Designing a minibinder for a Flavobacteriales thioredoxin domain

The surface covered in this series lies around the Trp-Cys-Val-Pro-Cys motif of a thioredoxin domain-containing protein from Flavobacteriales. It takes in the motif, neighbouring loops, part of a strand and the edges of several helices. The binder is a largely helical chain of 76 residues. All structures and effects below come from computer prediction, not measurement, and real binding may differ.

Target sequence: MFKKLILLVFSLVCVTNLHSQKFVPNIPIETFKGTYTTMSKELSDDSYYILSFWATWCVPCINELDALNEVYDELSKDLNFKVYAISTDDARTKRRVRPLVNGKSWKFDVLLDENHDLKRALNISGLPHTIIAKQNEILHRRVGYAPGEELDLLEKLKEYEVE

Starting binder sequence: GDSYEKVYEIAERMLEILEEEDDPEDEDVIERLRALLDNIKYYNVSYLEEEDLYLYLESQLGEAVAQRIIEKYKAQ

In silico complex, binder last:
């Protein structure tokens, strides 16, 4: 009995050091209209999601979102996916988000992560950071953007949908 | 439209300073600055300001490294 207790304590310590982020956590998030929801509610459809982390000061982020918007309607005919553009603008720049978005013609929804709770929980440090999820399960991550890479992201999505 | 050109020139000057110093520890930073210049060159974003470049550098490199590069630039 005493030896089993010692073995259980050692096993517990080893297990608690394991870390792998496989799921989008259920964190409160602000909608573009200024109400609050949760990531689990936003990801609740049986659908693929592209989670695009951006900021108003991030030129490559905005370039990617503009490129995704350009192809959005055509690809939505054949693919079951949604895009959330998740702003990481903090208190210094958050007031720029809505005017910038209102000046765009983006066809997808915008969420605001001003406090960075979602960004930190997902270990996101560099922008742009793009996630493909099935509901809350993370399938793919990409850091950075160069022109044309939005098409590679969508090809990756097609591969998951076939499966 | 002149604000993006000013930001591009600042980033370009930062790159020049680092290339002239030729510190092996800056090789990764130099590559990231080159990629940033290419991204800016493809898209003309008239609302881009100098502080936006600083925020971008902080995001890419971390605060300590970004501040070092900014201070080198400002010392010119």

The starting binder has no reliably predicted position on the target. Each design adds mutations to the current lead, the best binder so far, and is compared with it. Mutations are always in the binder.

Design 1. Tyrosine 43 to phenylalanine, valine 45 to arginine, tyrosine 47 to threonine and leucine 55 to methionine together leave predicted binding about the same. The first three lie in the loop between helices 2 and 3, and the last in helix 3. Placement on the target remains uncertain, so there are no dependable contacts to interpret. The starting binder stays the current lead.

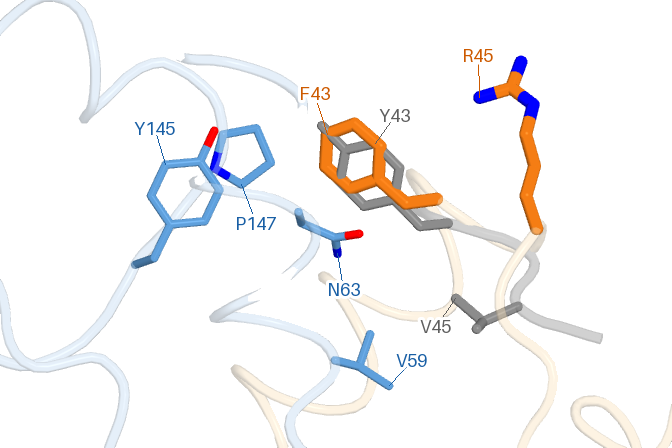
Tyrosine 43 to phenylalanine and valine 45 to arginine, with old side chains in gray, new ones in orange and target Val59, Asn63, Tyr145 and Pro147 in blue. Each close-up shows one of several predicted models, with close polar atoms joined by dashes; the text follows the consensus of the predictions, so the two can differ.

Design 2. With tyrosine 56 to lysine and glutamine 60 to alanine, both in helix 3, the modelled interaction gets weaker. An aromatic ring gives way to a flexible, charged side chain, and an amide to a methyl group. Neither version docks convincingly, so the loss cannot be traced to a contact. Both mutations are dropped.

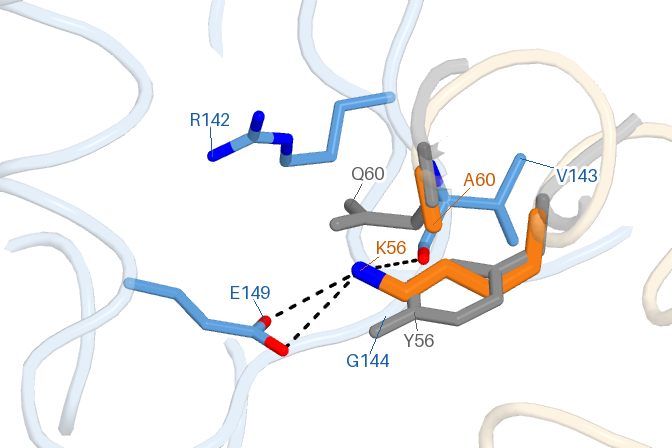
Tyrosine 56 to lysine and glutamine 60 to alanine near target Arg142, Val143, Gly144 and Glu149, with the old binder overlaid on the new pose.

Design 3. Changing asparagine 39 to leucine in helix 2 and leucine 48 to phenylalanine in the loop is predicted to diminish binding. The pair adds hydrophobic bulk and removes an amide capable of hydrogen bonding. The binder still finds no definite position, leaving the cause open, and neither mutation is kept.

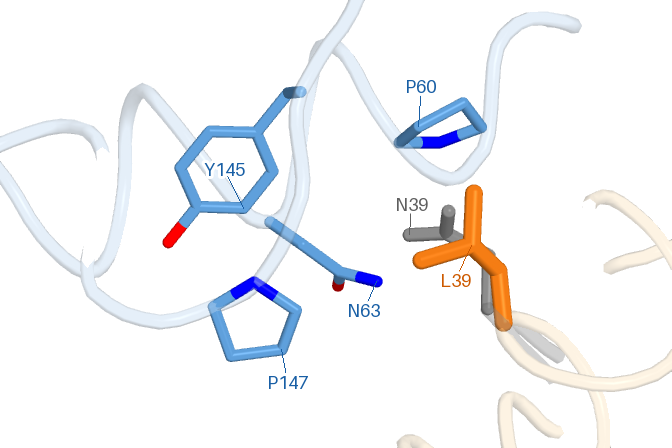
Asparagine 39 to leucine, with target Pro60, Asn63, Tyr145 and Pro147.

Design 4. Valine 45 to methionine and aspartate 52 to asparagine make the modelled interface deteriorate. One lengthens a loop side chain, and the other removes a negative charge from helix 3. The docking is too uncertain to show which matters, and the current lead is unchanged.

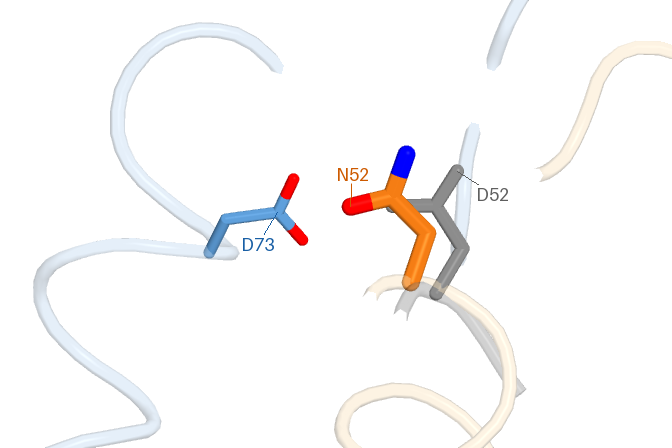
Aspartate 52 to asparagine near target Asp73, with the old binder overlaid on the new pose.

Design 5. Tyrosine 43 to phenylalanine, aspartate 52 to isoleucine and tyrosine 56 to methionine are together predicted to diminish binding. All three make the loop or helix 3 less polar, but the greasier surface does not settle the binder on the target. No reliable contacts explain the result, and the set is discarded.

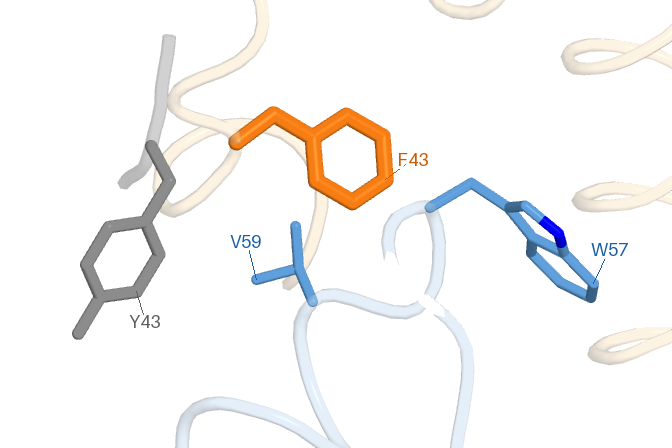
Tyrosine 43 to phenylalanine near target Trp57 and Val59, with the old binder overlaid on the new pose.

Design 6. Serine 59 to aspartate, in helix 3, is predicted to boost binding. The binder now takes up a well-defined position. Its Asp59 rests against target Trp57 and Gly126, forms a salt bridge with target Lys119 and hydrogen bonds to the backbone of target Leu127. A carboxylate can pair with a positive charge and accept a backbone hydrogen bond at once, which plausibly provides an anchor that the short, neutral serine could not. This design becomes the current lead.

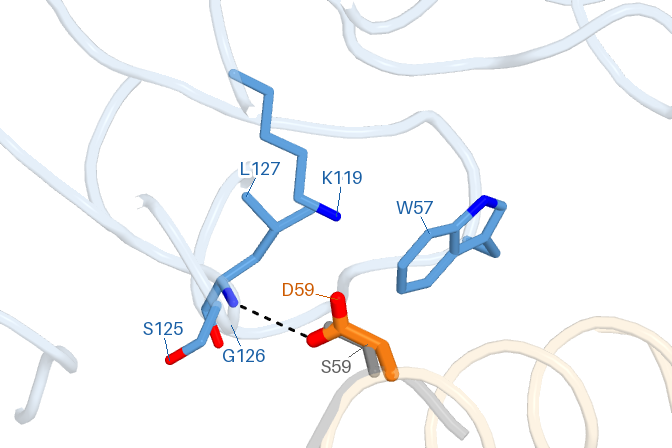
Serine 59 to aspartate, with target Trp57, Lys119, Ser125, Gly126 and Leu127.

Design 7. When helix 3 takes leucine 55 to tyrosine and tyrosine 56 to phenylalanine, the modelled interface improves. Binder Leu55 touches only target Trp57, whereas Tyr55 also reaches target Arg92 and Thr93. Binder Phe56 keeps the old tyrosine's contact with target Pro60 and adds Trp57. Elsewhere, binder Ile40 comes up against target Val59. Fuller coverage of the motif's tryptophan and proline, both good partners for aromatic rings, may explain the gain, though the mutations' shares cannot be separated. Both are carried forward.

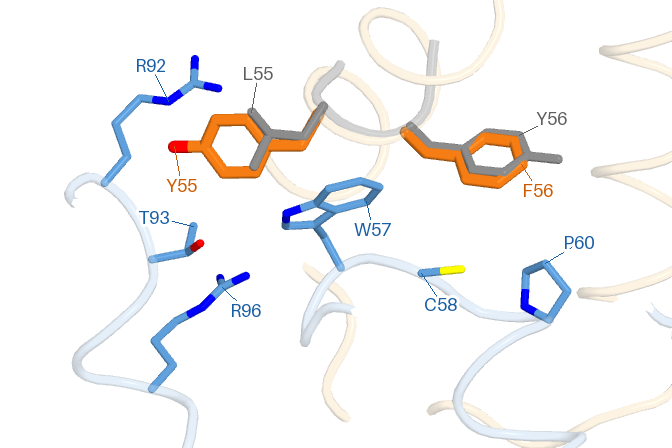
Leucine 55 to tyrosine and tyrosine 56 to phenylalanine, with target Trp57, Cys58, Pro60, Arg92, Thr93 and Arg96.

Design 8. The loop mutation tyrosine 43 to asparagine makes the modelled interaction stronger. The tyrosine merely leans on target Asn63, while binder Asn43 both touches it and hydrogen bonds to it. Two amides offer each other matching donors and acceptors, so the smaller residue appears to suit this polar spot. Binder Tyr47 also gains contact with target Thr56. Asn43 joins the current lead.

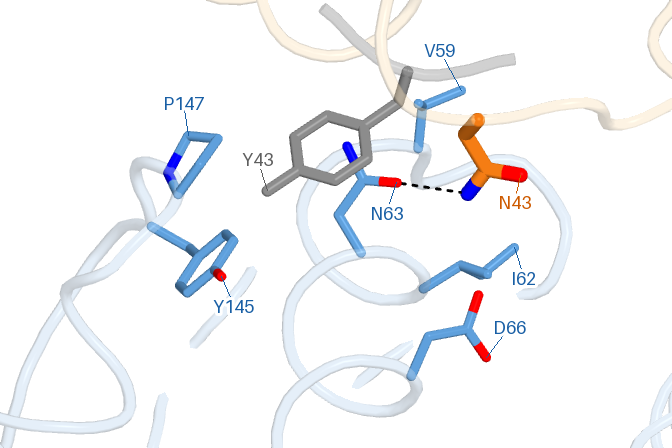
Tyrosine 43 to asparagine, with target Val59, Ile62, Asn63, Asp66, Tyr145 and Pro147.

Design 9. For valine 45 to methionine on its own, the modelled interaction gets weaker. Binder Val45 has no consistent contact with the target, and the longer methionine reaches target Val59 and Ile62. That looks like a sensible hydrophobic match, so the contacts do not explain the decline. Touching more of the target is no guarantee of a better design, and the current lead keeps its valine.

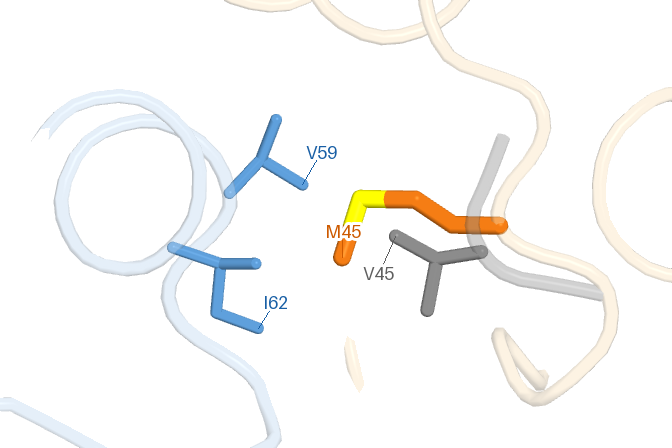
Valine 45 to methionine, with target Val59 and Ile62.

Design 10. Aspartate 38 to arginine in helix 2, combined with tyrosine 55 to leucine, is predicted to diminish binding. Binder position 38 makes no lasting contact with either side chain. Leu55 stays on target Trp57 but no longer reaches target Arg92 and Thr93. Binder Ile40 also leaves target Val59, and the salt bridge from binder Asp59 to target Lys119 is lost. The smaller residue at 55 may support this pose less well, though the charge reversal at 38 could contribute. Neither mutation is adopted.

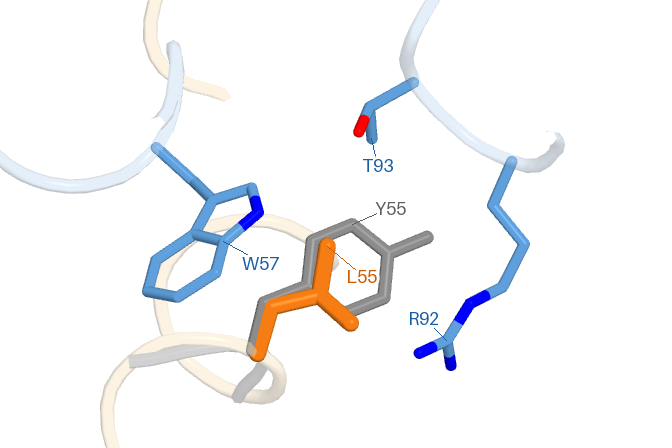
Tyrosine 55 to leucine, with target Trp57, Arg92 and Thr93.

Design 11. The modelled interface deteriorates with leucine 48 to tyrosine and tyrosine 55 to leucine. Binder Tyr48 lies against target Val59 just as the leucine does, gaining no new partner, and Leu55 again gives up target Arg92 and Thr93. Binder Asn39 loses a backbone hydrogen bond to target Asn63, while binder Ile40 and Tyr42 part from target Val59 and Pro147 respectively. The pair seems to loosen the seating of helix 2, and the current lead stands.

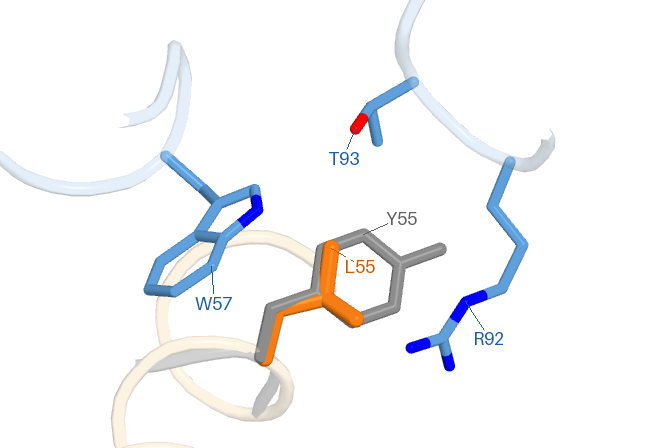
Tyrosine 55 to leucine, with target Trp57, Arg92 and Thr93.

Design 12. Aspartate 38 to arginine alone leaves the modelled interaction essentially unchanged. Neither side chain engages the target steadily, so the reversed charge has no partner. This suggests that the decline in design 10 owes more to the leucine at 55. The mutation is not carried forward here.

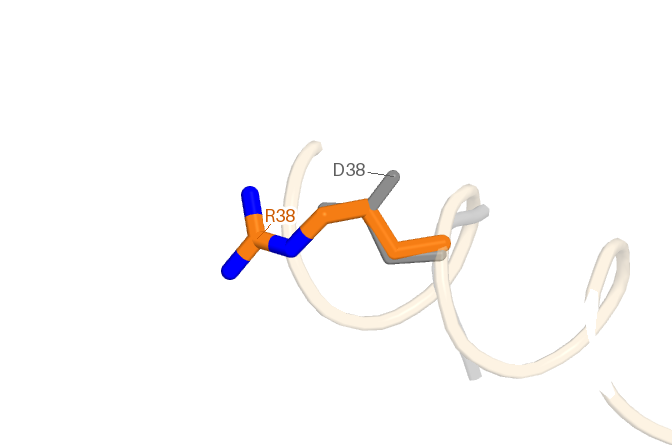
Aspartate 38 to arginine, with no target residue close enough to be drawn.

Design 13. Pairing aspartate 38 to arginine with leucine 48 to glutamine is predicted to boost binding. Binder Gln48 gives up the leucine's contact with target Val59, the pose shifts, and binder Arg38 now forms a salt bridge with target Glu149. Binder Asn39 exchanges its hydrogen bonds to target Asn63 for a bond to the backbone of target Tyr145. Binder Tyr42 meets target Ala146 and binder Asn43 meets target Pro60, while binder Ile40 leaves target Val59.

Since the arginine does little alone, a reasonable inference is that replacing the leucine lets the binder move to where the charge is useful. Glutamine is not tested alone, so its own share is unknown. Both mutations enter the current lead.

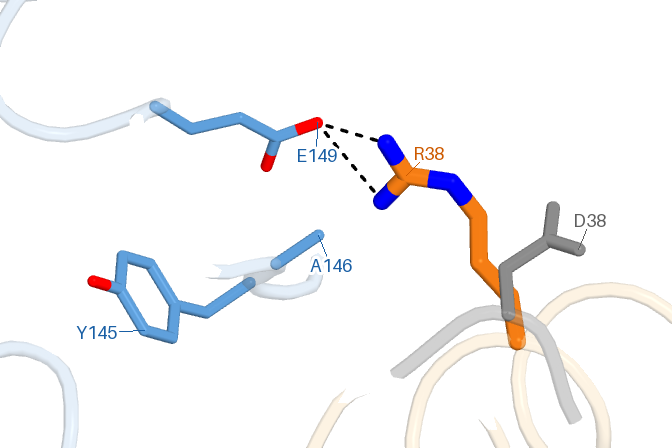
Aspartate 38 to arginine near target Tyr145, Ala146 and Glu149, with the old binder overlaid on the new pose.

Design 14. With alanine 35 to isoleucine, tyrosine 55 to leucine and lysine 72 to glutamate, the modelled interaction gets stronger. In helix 2, binder Ile35 reaches target Val143, a hydrophobic strand residue that alanine does not engage. Leu55 once more keeps target Trp57 and loses Arg92 and Thr93, and position 72 in helix 4 has no stable contact before or after. The isoleucine is a plausible source of the gain, but it is not isolated. Leucine at 55 appears in two weaker designs and this stronger one, so the tyrosine's value seems to depend on the pose and the accompanying mutations. All three are kept.

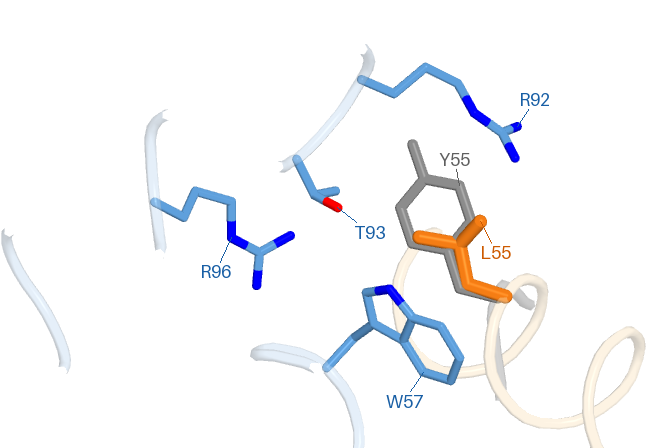
Tyrosine 55 to leucine, with target Trp57, Arg92, Thr93 and Arg96.

Design 15. Phenylalanine 56 to tyrosine and aspartate 59 to histidine cause the modelled interface to deteriorate. Binder Tyr56 touches target Trp57 and Pro60 as the phenylalanine does. Binder His59, however, retains only target Trp57, losing the salt bridge to Lys119, the backbone hydrogen bond to Leu127 and the close fit against Gly126 and Leu127. Binder Tyr47 also loses its hold on target Trp57 and the Val59 backbone, although binder Gln48 gains contact with Val59. Removal of the carboxylate is the likelier cause, in keeping with design 6. Both mutations are rejected.

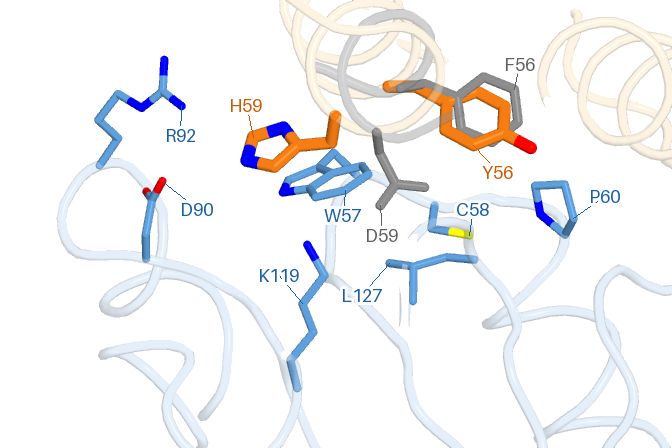
Aspartate 59 to histidine and phenylalanine 56 to tyrosine, with target Trp57, Cys58, Pro60, Asp90, Arg92, Lys119 and Leu127.

Design 16. Asparagine 44 to glycine, valine 45 to methionine, serine 46 to glutamate and glutamate 50 to aspartate are together predicted to boost binding. Binder loop positions 44 and 46, and position 50 in helix 3, make no steady target contact in either version. Met45 covers target Val59 and Pro60, as the valine does in this pose. The differences lie nearby: binder Gln48 hydrogen bonds to the backbone of target Trp57 and binder Phe56 gains target Cys58, while binder Tyr47 releases target Trp57 and the Val59 backbone. Glycine permits unusual backbone angles, so the loop may have rearranged, but no single mutation can be credited. Methionine is unfavorable alone in design 9, before the pose shift, and may simply be tolerated here. All four are carried forward.

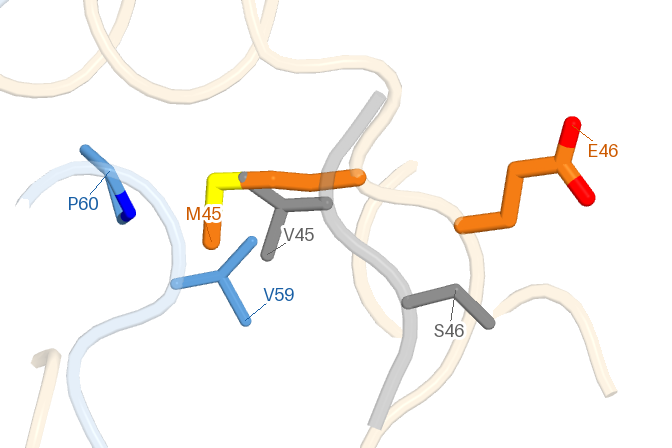
Valine 45 to methionine and serine 46 to glutamate, with target Val59 and Pro60.

Design 16 is the best binder of the series. It is predicted to bind far better than the starting sequence, and its interface is modelled with confidence.

Final binder sequence: GDSYEKVYEIAERMLEILEEEDDPEDEDVIERLRILLRNIKYNGMEYQEDEDLYLFLEDQLGEAVAQRIIEEYKAQ

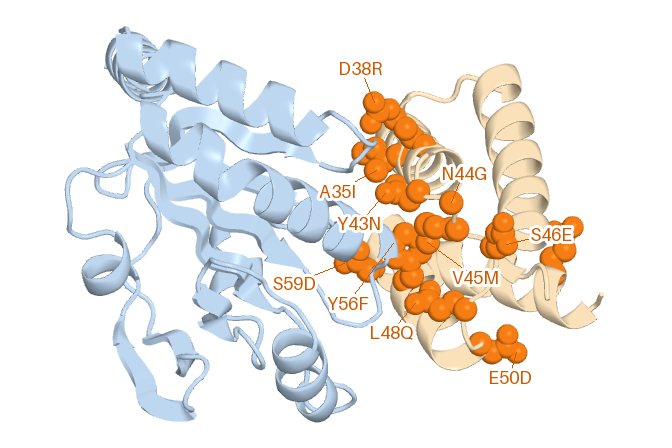
The whole final complex, with the target in pale blue, the binder in pale orange and side chains that differ from the start as orange spheres.

The predictions favor, most clearly, an aspartate at binder position 59, where it pairs with target Lys119 and the backbone of target Leu127. Beside it, they favor hydrophobic cover for the target's motif, with binder Leu55 and Phe56 on Trp57, Phe56 also on Cys58 and Pro60, and Met45 on Val59 and Pro60. Small amides suit the polar groups around this patch. Binder Asn43 bonds to target Asn63 and the Tyr145 backbone, Asn39 to the Leu127 and Tyr145 backbones, Gln48 to the Trp57 backbone and Gln60 to the Leu127 backbone. Along helix 2, binder Ile35 and Tyr42 supply nonpolar surface for target Val143 and Ala146. Complementary charges complete the modelled interface, with binder Arg38 facing target Glu149 and binder Asp52 facing target Arg96.

The predictions argue against giving up the carboxylate at binder position 59 or keeping a bulky tyrosine at 43. Designs with an aromatic ring at 48, a leucine at 39, an uncharged residue at 52 or a non-aromatic residue at 56 also fare worse, though each carries other mutations and most lack a dependable pose. Choices at binder positions 38, 45 and 55 depend on their surroundings, so they are best judged again whenever the modelled pose moves.